Nanobody variants against a mannose-6-phosphate isomerase domain protein

The target is a Veillonella protein containing a type II mannose-6-phosphate isomerase C-terminal domain; the sequence here may be just one domain. Its site is a largely hydrophobic patch of strands and their adjoining loops.

Target: MIELKTSSVKINEIVERPWGYYRVLEWQKNYVLKHIVISINSKISLQLHLLRNELWYVYSGTGLVTLDDLKFIICPDNIILIPRNHIHRLENISNTPLQILELQEGDYIDENDIIRIDDAYGRV

Starting nanobody: QLQLVESGGGLVQAGGSMRLSCAASGSIANSEVGWHRQAPGKQRELVAAILKGGTYYDDSVKGRFTISRDNTKNTVYLQMNSLKVEDTAVYYCARQLITSSRPQYWGQGTQVTVSS

The structures and the effect of every mutation come from prediction, and none has been measured. Numbering runs sequentially along each chain, without an antibody scheme.

At the start, the binder's CDR2 lies against target L64, I73, C75 and I93, while CDR3 covers L67, L70, F72, N78 and I80. CDR1 reaches target C75, and the framework meets D69, L70, K71 and I73. Each variant is made from the best design so far, the reference, and compared with it. Mutated positions always belong to the binder.

The first variant changes T to W at position 99 and S to L at 101, both in CDR3. T99 grazes target I79, and S101 rests against N78 and I80. Computed binding goes down, and the binder cannot be placed reliably. The extra bulk may not fit, though either mutation could be responsible.

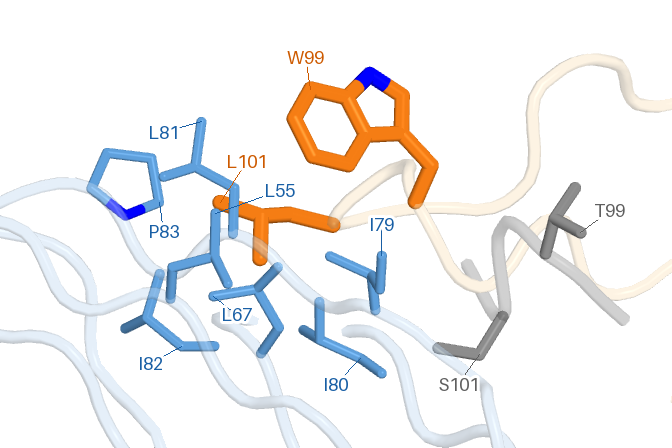
S101L and T99W on the reference pose near target I79, I80 and L81, with old side chains gray, new ones orange and target residues blue. Only one of the repeated predictions is pictured each time, with dashes for its possible hydrogen bonds; only those that persist from model to model count as bonds in the text.

Also in CDR3, I to Y at position 98 is paired with R to L at 102. I98 brushes target D77 and N78, while R102 lies on L67 and F72. The pair comes out behind in the prediction. There is no dependable pose from which to read a reason.

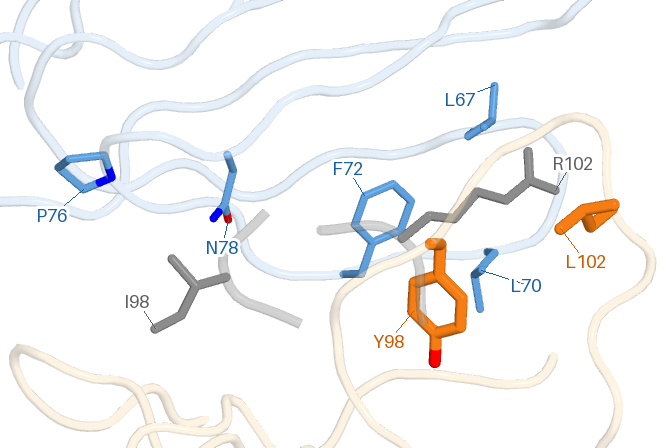
I98Y and R102L on the reference pose, near target L67, F72 and N78.

Another variant makes I to H at position 98, S to M at 101 and R to Y at 102, replacing residues that face target L67, F72, D77, N78 and I80. This is computed to be unfavorable, with an uncertain pose. Simply adding hydrophobic side chains to CDR3 seems insufficient, even opposite a hydrophobic patch.

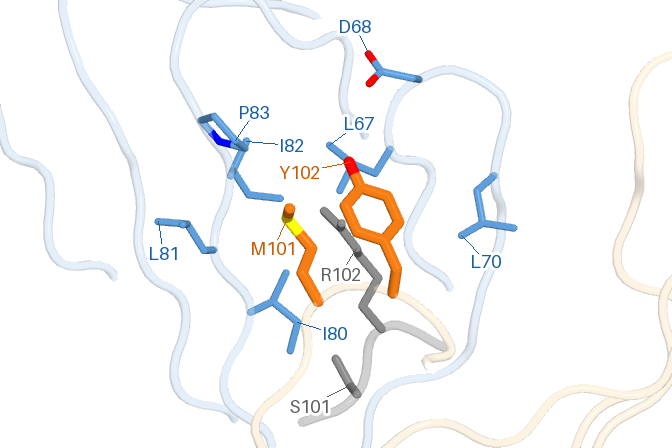
S101M and R102Y on the reference pose, near target L67, L70 and I80.

In CDR2, G to Y at position 54 comes with Y to F at 56. G54 has no stable contact, and Y56 sits on target L64, I73 and I93. Computed binding goes up sharply, and this becomes the reference. Y54 covers target T62, C75 and P76, while F56 keeps the old partners without a hydroxyl. The pose also shifts: binder E32 leaves target C75 to lie against F72 and I73 and hydrogen bond to the I73 backbone. Binder Q43 and L46 stop packing against target D69 and I73, respectively. The surface buried by Y54 is a plausible source of the gain, but the two mutations are not separated.

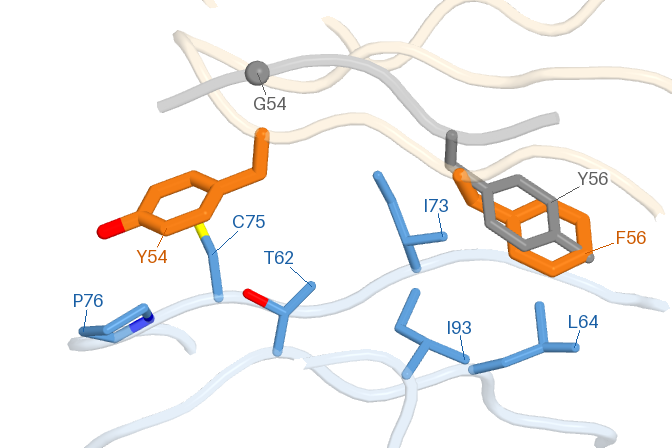
G54Y and Y56F with target T62, L64, I73, C75, P76 and I93.

Next is E to W at position 32, the CDR1 residue that now touches target F72 and bonds to the I73 backbone. The variant falls far behind in the prediction and has no reliable pose. An indole is probably too large to take over a polar contact so close to the strand.

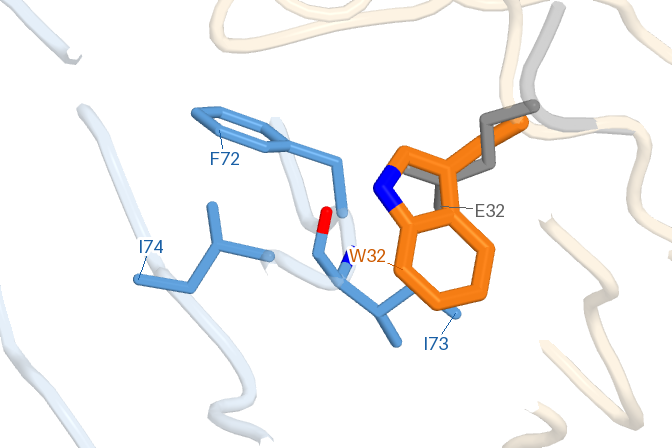
E32W on the reference pose, beside target F72, I73 and I74.

E to D at position 32 is then combined with L to I at 51 in CDR2 and L to D at 97 in CDR3. E32 holds the backbone bond, L51 lies on target I73 and C75, and L97 has no lasting contact. Computed binding drops steeply, leaving the placement uncertain. Aspartate may be too short for the bond, but branching at 51 or the new charge at 97 could also be at fault.

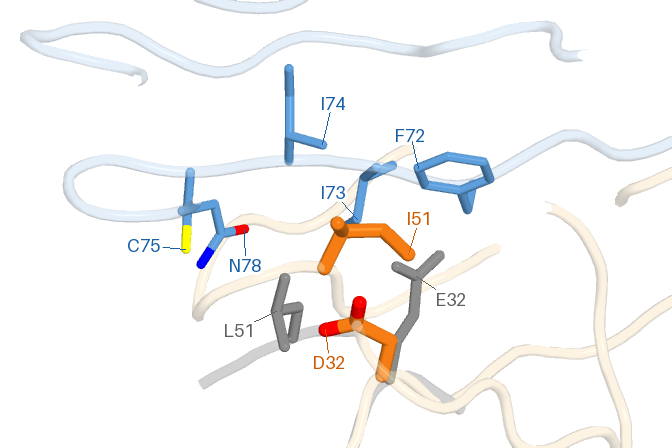
E32D and L51I on the reference pose, near target F72, I73 and C75.

L to F at position 51, on its own, replaces the leucine resting on target I73 and C75. It is computed to be strongly unfavorable. F51 reaches both residues, but neighboring binder K52 loses target C75. The ring may nudge CDR2 out of place, although so small a change in contacts hardly explains the size of the loss.

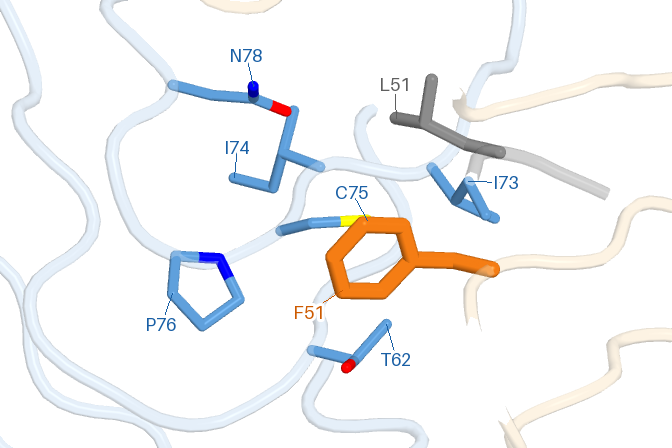
L51F among target I73, I74, C75 and P76.

E to F at position 32 is tried with T to L at 55 in CDR2. E32 engages target F72 and I73, whereas T55 has no consistent partner. Computed binding goes down a long way, and no pose is trustworthy. Phenylalanine's side chain cannot hydrogen bond to the target backbone, a likely cost, though L55 may contribute.

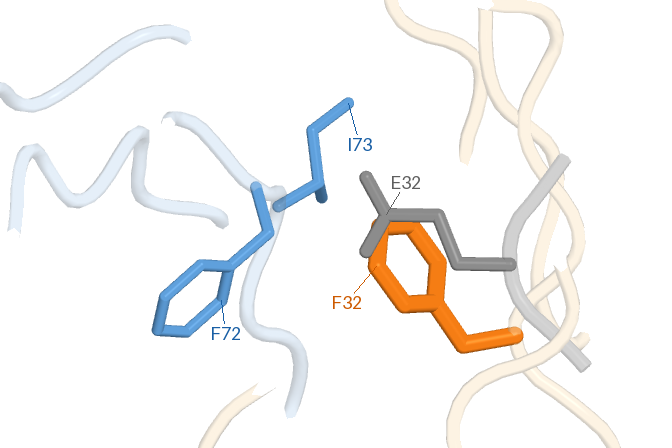
E32F beside target F72 and I73.

Another variant changes Y to N at position 54 and F to N at 56. Y54 covers target T62, C75 and P76, and F56 covers L64, I73 and I93. It comes out far behind in the prediction, without a clear placement. Small amides presumably cannot replace the nonpolar surface of the two rings.

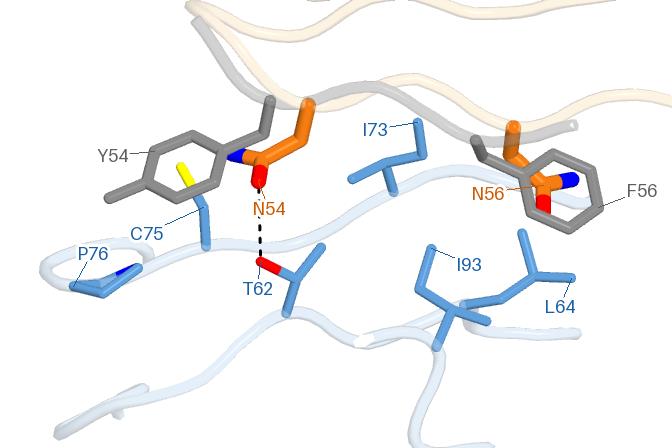
Y54N and F56N with target T62, L64, I73, C75, P76 and I93.

E to Y at position 32 and L to M at 51 alter two residues that share target I73, with E32 also touching F72 and L51 touching C75. The combination is computed to be very unfavorable, and its pose is doubtful. Tyrosine can hydrogen bond, but its hydroxyl probably sits too far out; methionine's share of the loss is unknown.

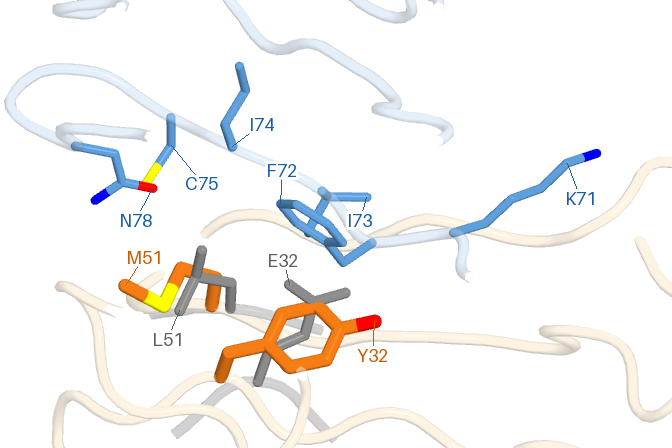
E32Y and L51M near target F72, I73 and C75.

E to M at position 32 exchanges the side chain bonded to target I73 for an uncharged one of similar length. Computed binding falls heavily, and the binder has no settled position. Since size changes little, the likely cause is the missing polar end.

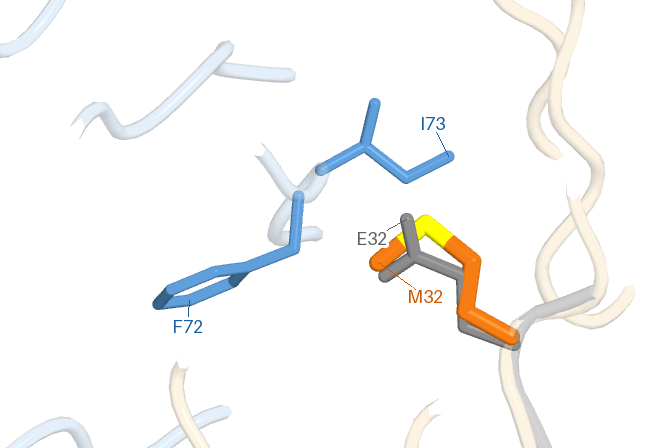
E32M on the reference pose, beside target F72 and I73.

E to L at position 32 comes next, with Q to L at 96 in CDR3. Both old residues lie against target F72, and E32 also bonds to I73. The prediction puts this variant far behind and offers no credible pose. Leucine would ordinarily suit an aromatic neighbor, but the result fits a need for polarity at 32, leaving the effect at 96 unresolved.

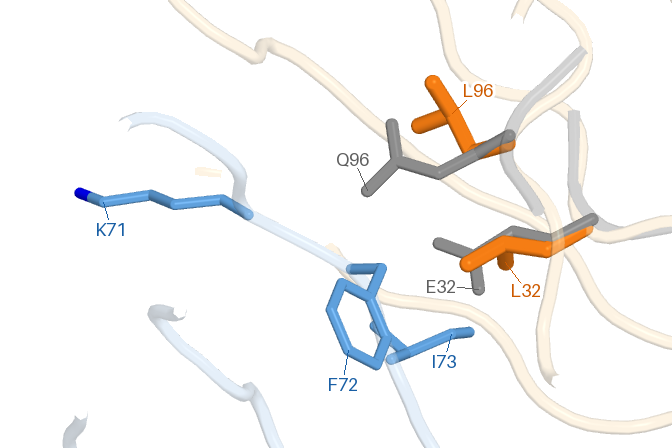
E32L and Q96L on the reference pose, near target K71, F72 and I73.

A triple mutation makes L to F at position 51, F to I at 56 and L to W at 97. L51 touches target I73 and C75, F56 touches L64, I73 and I93, and L97 has no regular partner. Computed binding goes down greatly, with no usable pose. F51 was costly alone and may account for this, so little can be said about the other two.

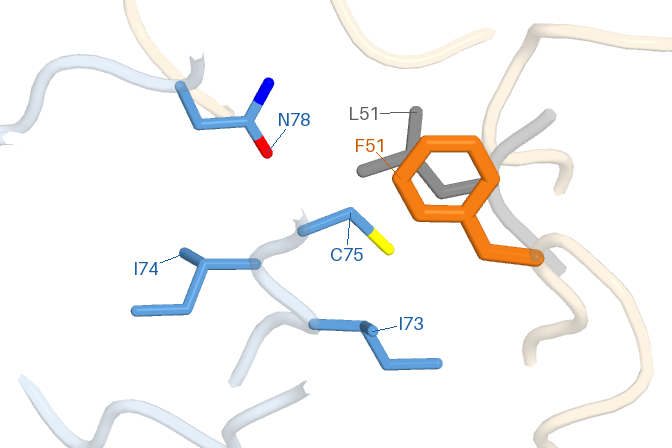
L51F with target I73, I74, C75 and N78.

Y to L at position 54 puts an aliphatic side chain where the ring spans target T62, C75 and P76. This is computed to be highly unfavorable. L54 keeps only target C75, which binder K52 no longer touches. Hydrophobicity alone seems inadequate here; the position probably needs the reach and flat face of a ring.

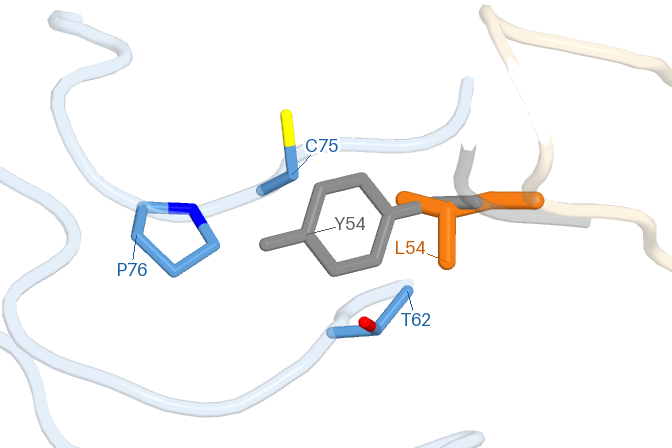
Y54L against target T62, C75 and P76.

E to N at position 32 substitutes a shorter, neutral amide for the glutamate that lies on target F72 and I73 and bonds to the latter's backbone. It comes out ahead in the prediction, and N32 is carried forward. Asparagine keeps the hydrogen bond while giving up the packing, which suggests the bond matters more. An amide can both donate and accept, and should cost less to bury than a carboxylate.

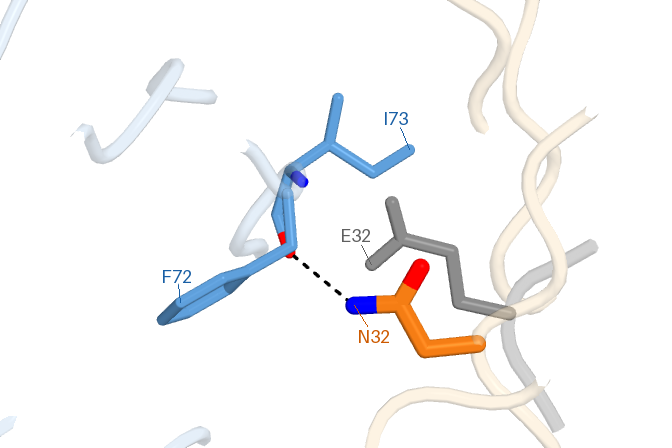
E32N beside target F72 and I73.

From this reference, N to E at position 32 is combined with T to V at 99. N32 bonds to target I73, and T99 now has no persistent contact. Computed binding goes down. E32 resumes its former contacts, and V99 only skims target I79 and L81. The return to glutamate probably explains the loss, which valine's light touch does not offset.

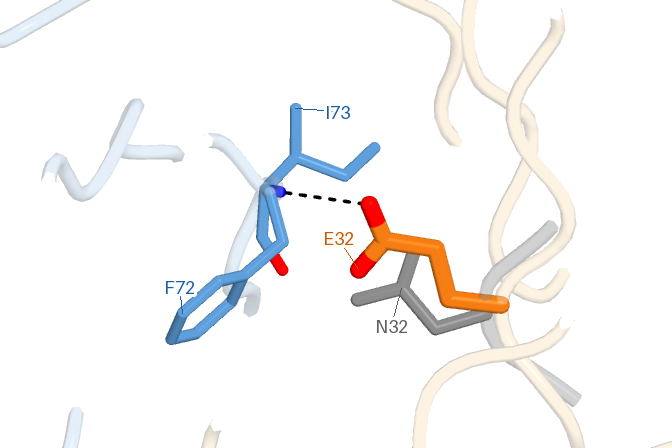
N32E beside target F72 and I73.

Y to W at position 54 is paired with P to D at 103 in CDR3. Y54 lies over target T62, C75 and P76, and P103 touches L70. Computed binding is essentially unchanged, so the reference stays. W54 covers the same residues as tyrosine, while D103 makes no stable contact. Both mutations may be tolerated, or a gain from one may cancel a loss from the other.

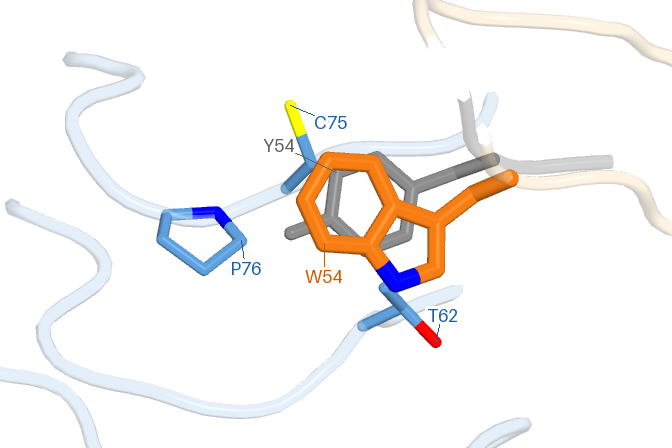
Y54W against target T62, C75 and P76.

Within CDR3, I to G at position 98, T to V at 99 and R to G at 102 are made together. I98 grazes target N78, I79 and I80, T99 has no firm partner, and R102 now rests on L70. The set is computed to be favorable and becomes the reference. G98 and G102 only brush target I79 and F72, respectively, but V99 now packs against I79 and L81. Binder S100 and S101 both hydrogen bond to the target L81 backbone, S100 through its own backbone, and binder K52 bonds to the backbone of target P76. The glycines may let the loop settle against the strand, as V99 made only glancing contact without them, but no single mutation can be credited.

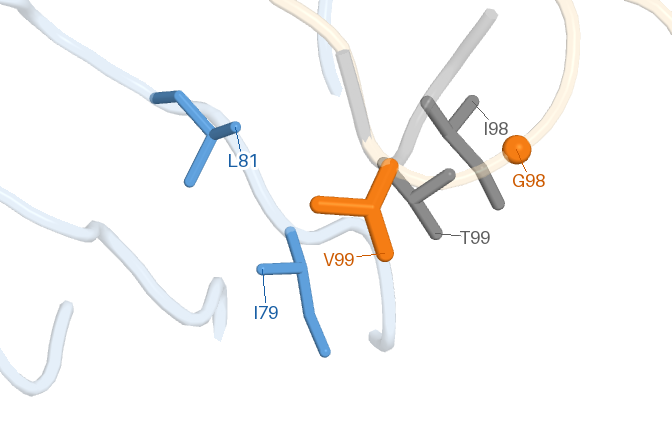
I98G and T99V near target I79 and L81, with the previous binder superposed on the new pose.

A to E at position 49 changes a small CDR2 residue that sits against target I73. Computed binding goes down sharply. E49 keeps that contact and bonds to the I73 backbone; binder N32 gains a bond to target N78, binder S100 a backbone bond to target I79, and binder L46 a contact with target I73. However, binder L51 loses target I74, and binder K52 loses both target C75 and its bond to P76. Burying a charge and disturbing CDR2 probably cost more than the added hydrogen bonds return.

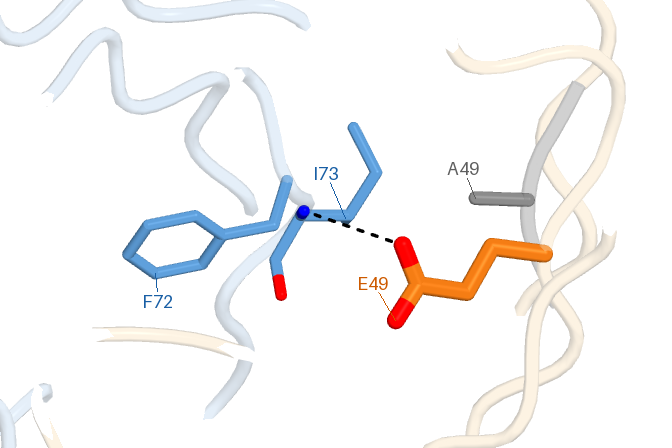
A49E beside target F72 and I73.

The best design overall is therefore the variant with glycines at 98 and 102, which also carries N32, Y54, F56 and V99. It comes out far ahead of the start in the prediction, and its interface is modelled with moderate confidence.

Final nanobody: QLQLVESGGGLVQAGGSMRLSCAASGSIANSNVGWHRQAPGKQRELVAAILKGYTFYDDSVKGRFTISRDNTKNTVYLQMNSLKVEDTAVYYCARQLGVSSGPQYWGQGTQVTVSS

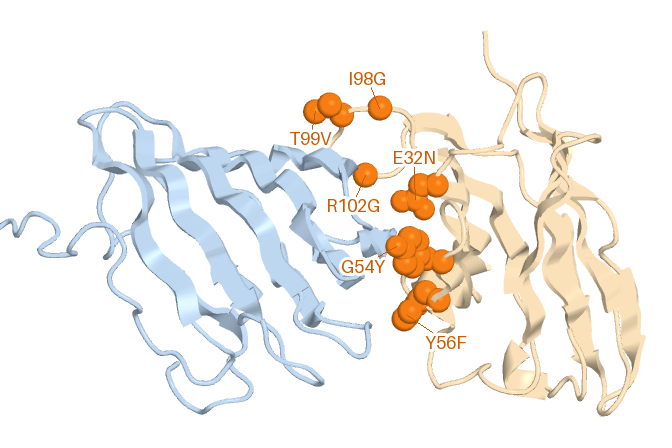
The final complex, with the target pale blue, the binder pale orange and side chains that differ from the start as orange spheres.

The predictions favor a binder that surrounds target I73 and C75 with closely fitted nonpolar side chains from CDR2. Binder position 54 wants an aromatic ring across target T62, C75 and P76: tyrosine, or possibly tryptophan. Binder F56 suits target L64, I73 and I93, leucine does much better than phenylalanine at 51, and alanine much better than glutamate at 49. At binder position 32, they favor a polar side chain that bonds to the target I73 backbone, with asparagine ahead of glutamate.

In CDR3, the favored combination has glycines at 98 and 102, a valine at 99 against target I79 and L81, and serines at 100 and 101 bonded to the L81 backbone. Binder Q96 and P103 on target F72, and framework L46 and W106 on target K71 and L70, complete the interface, though none is tested alone. The predictions argue against bulky or nonpolar residues at 32, losing the ring at 54, placing a long acidic side chain at 49, and loading CDR3 with large hydrophobic groups merely because the target surface is hydrophobic.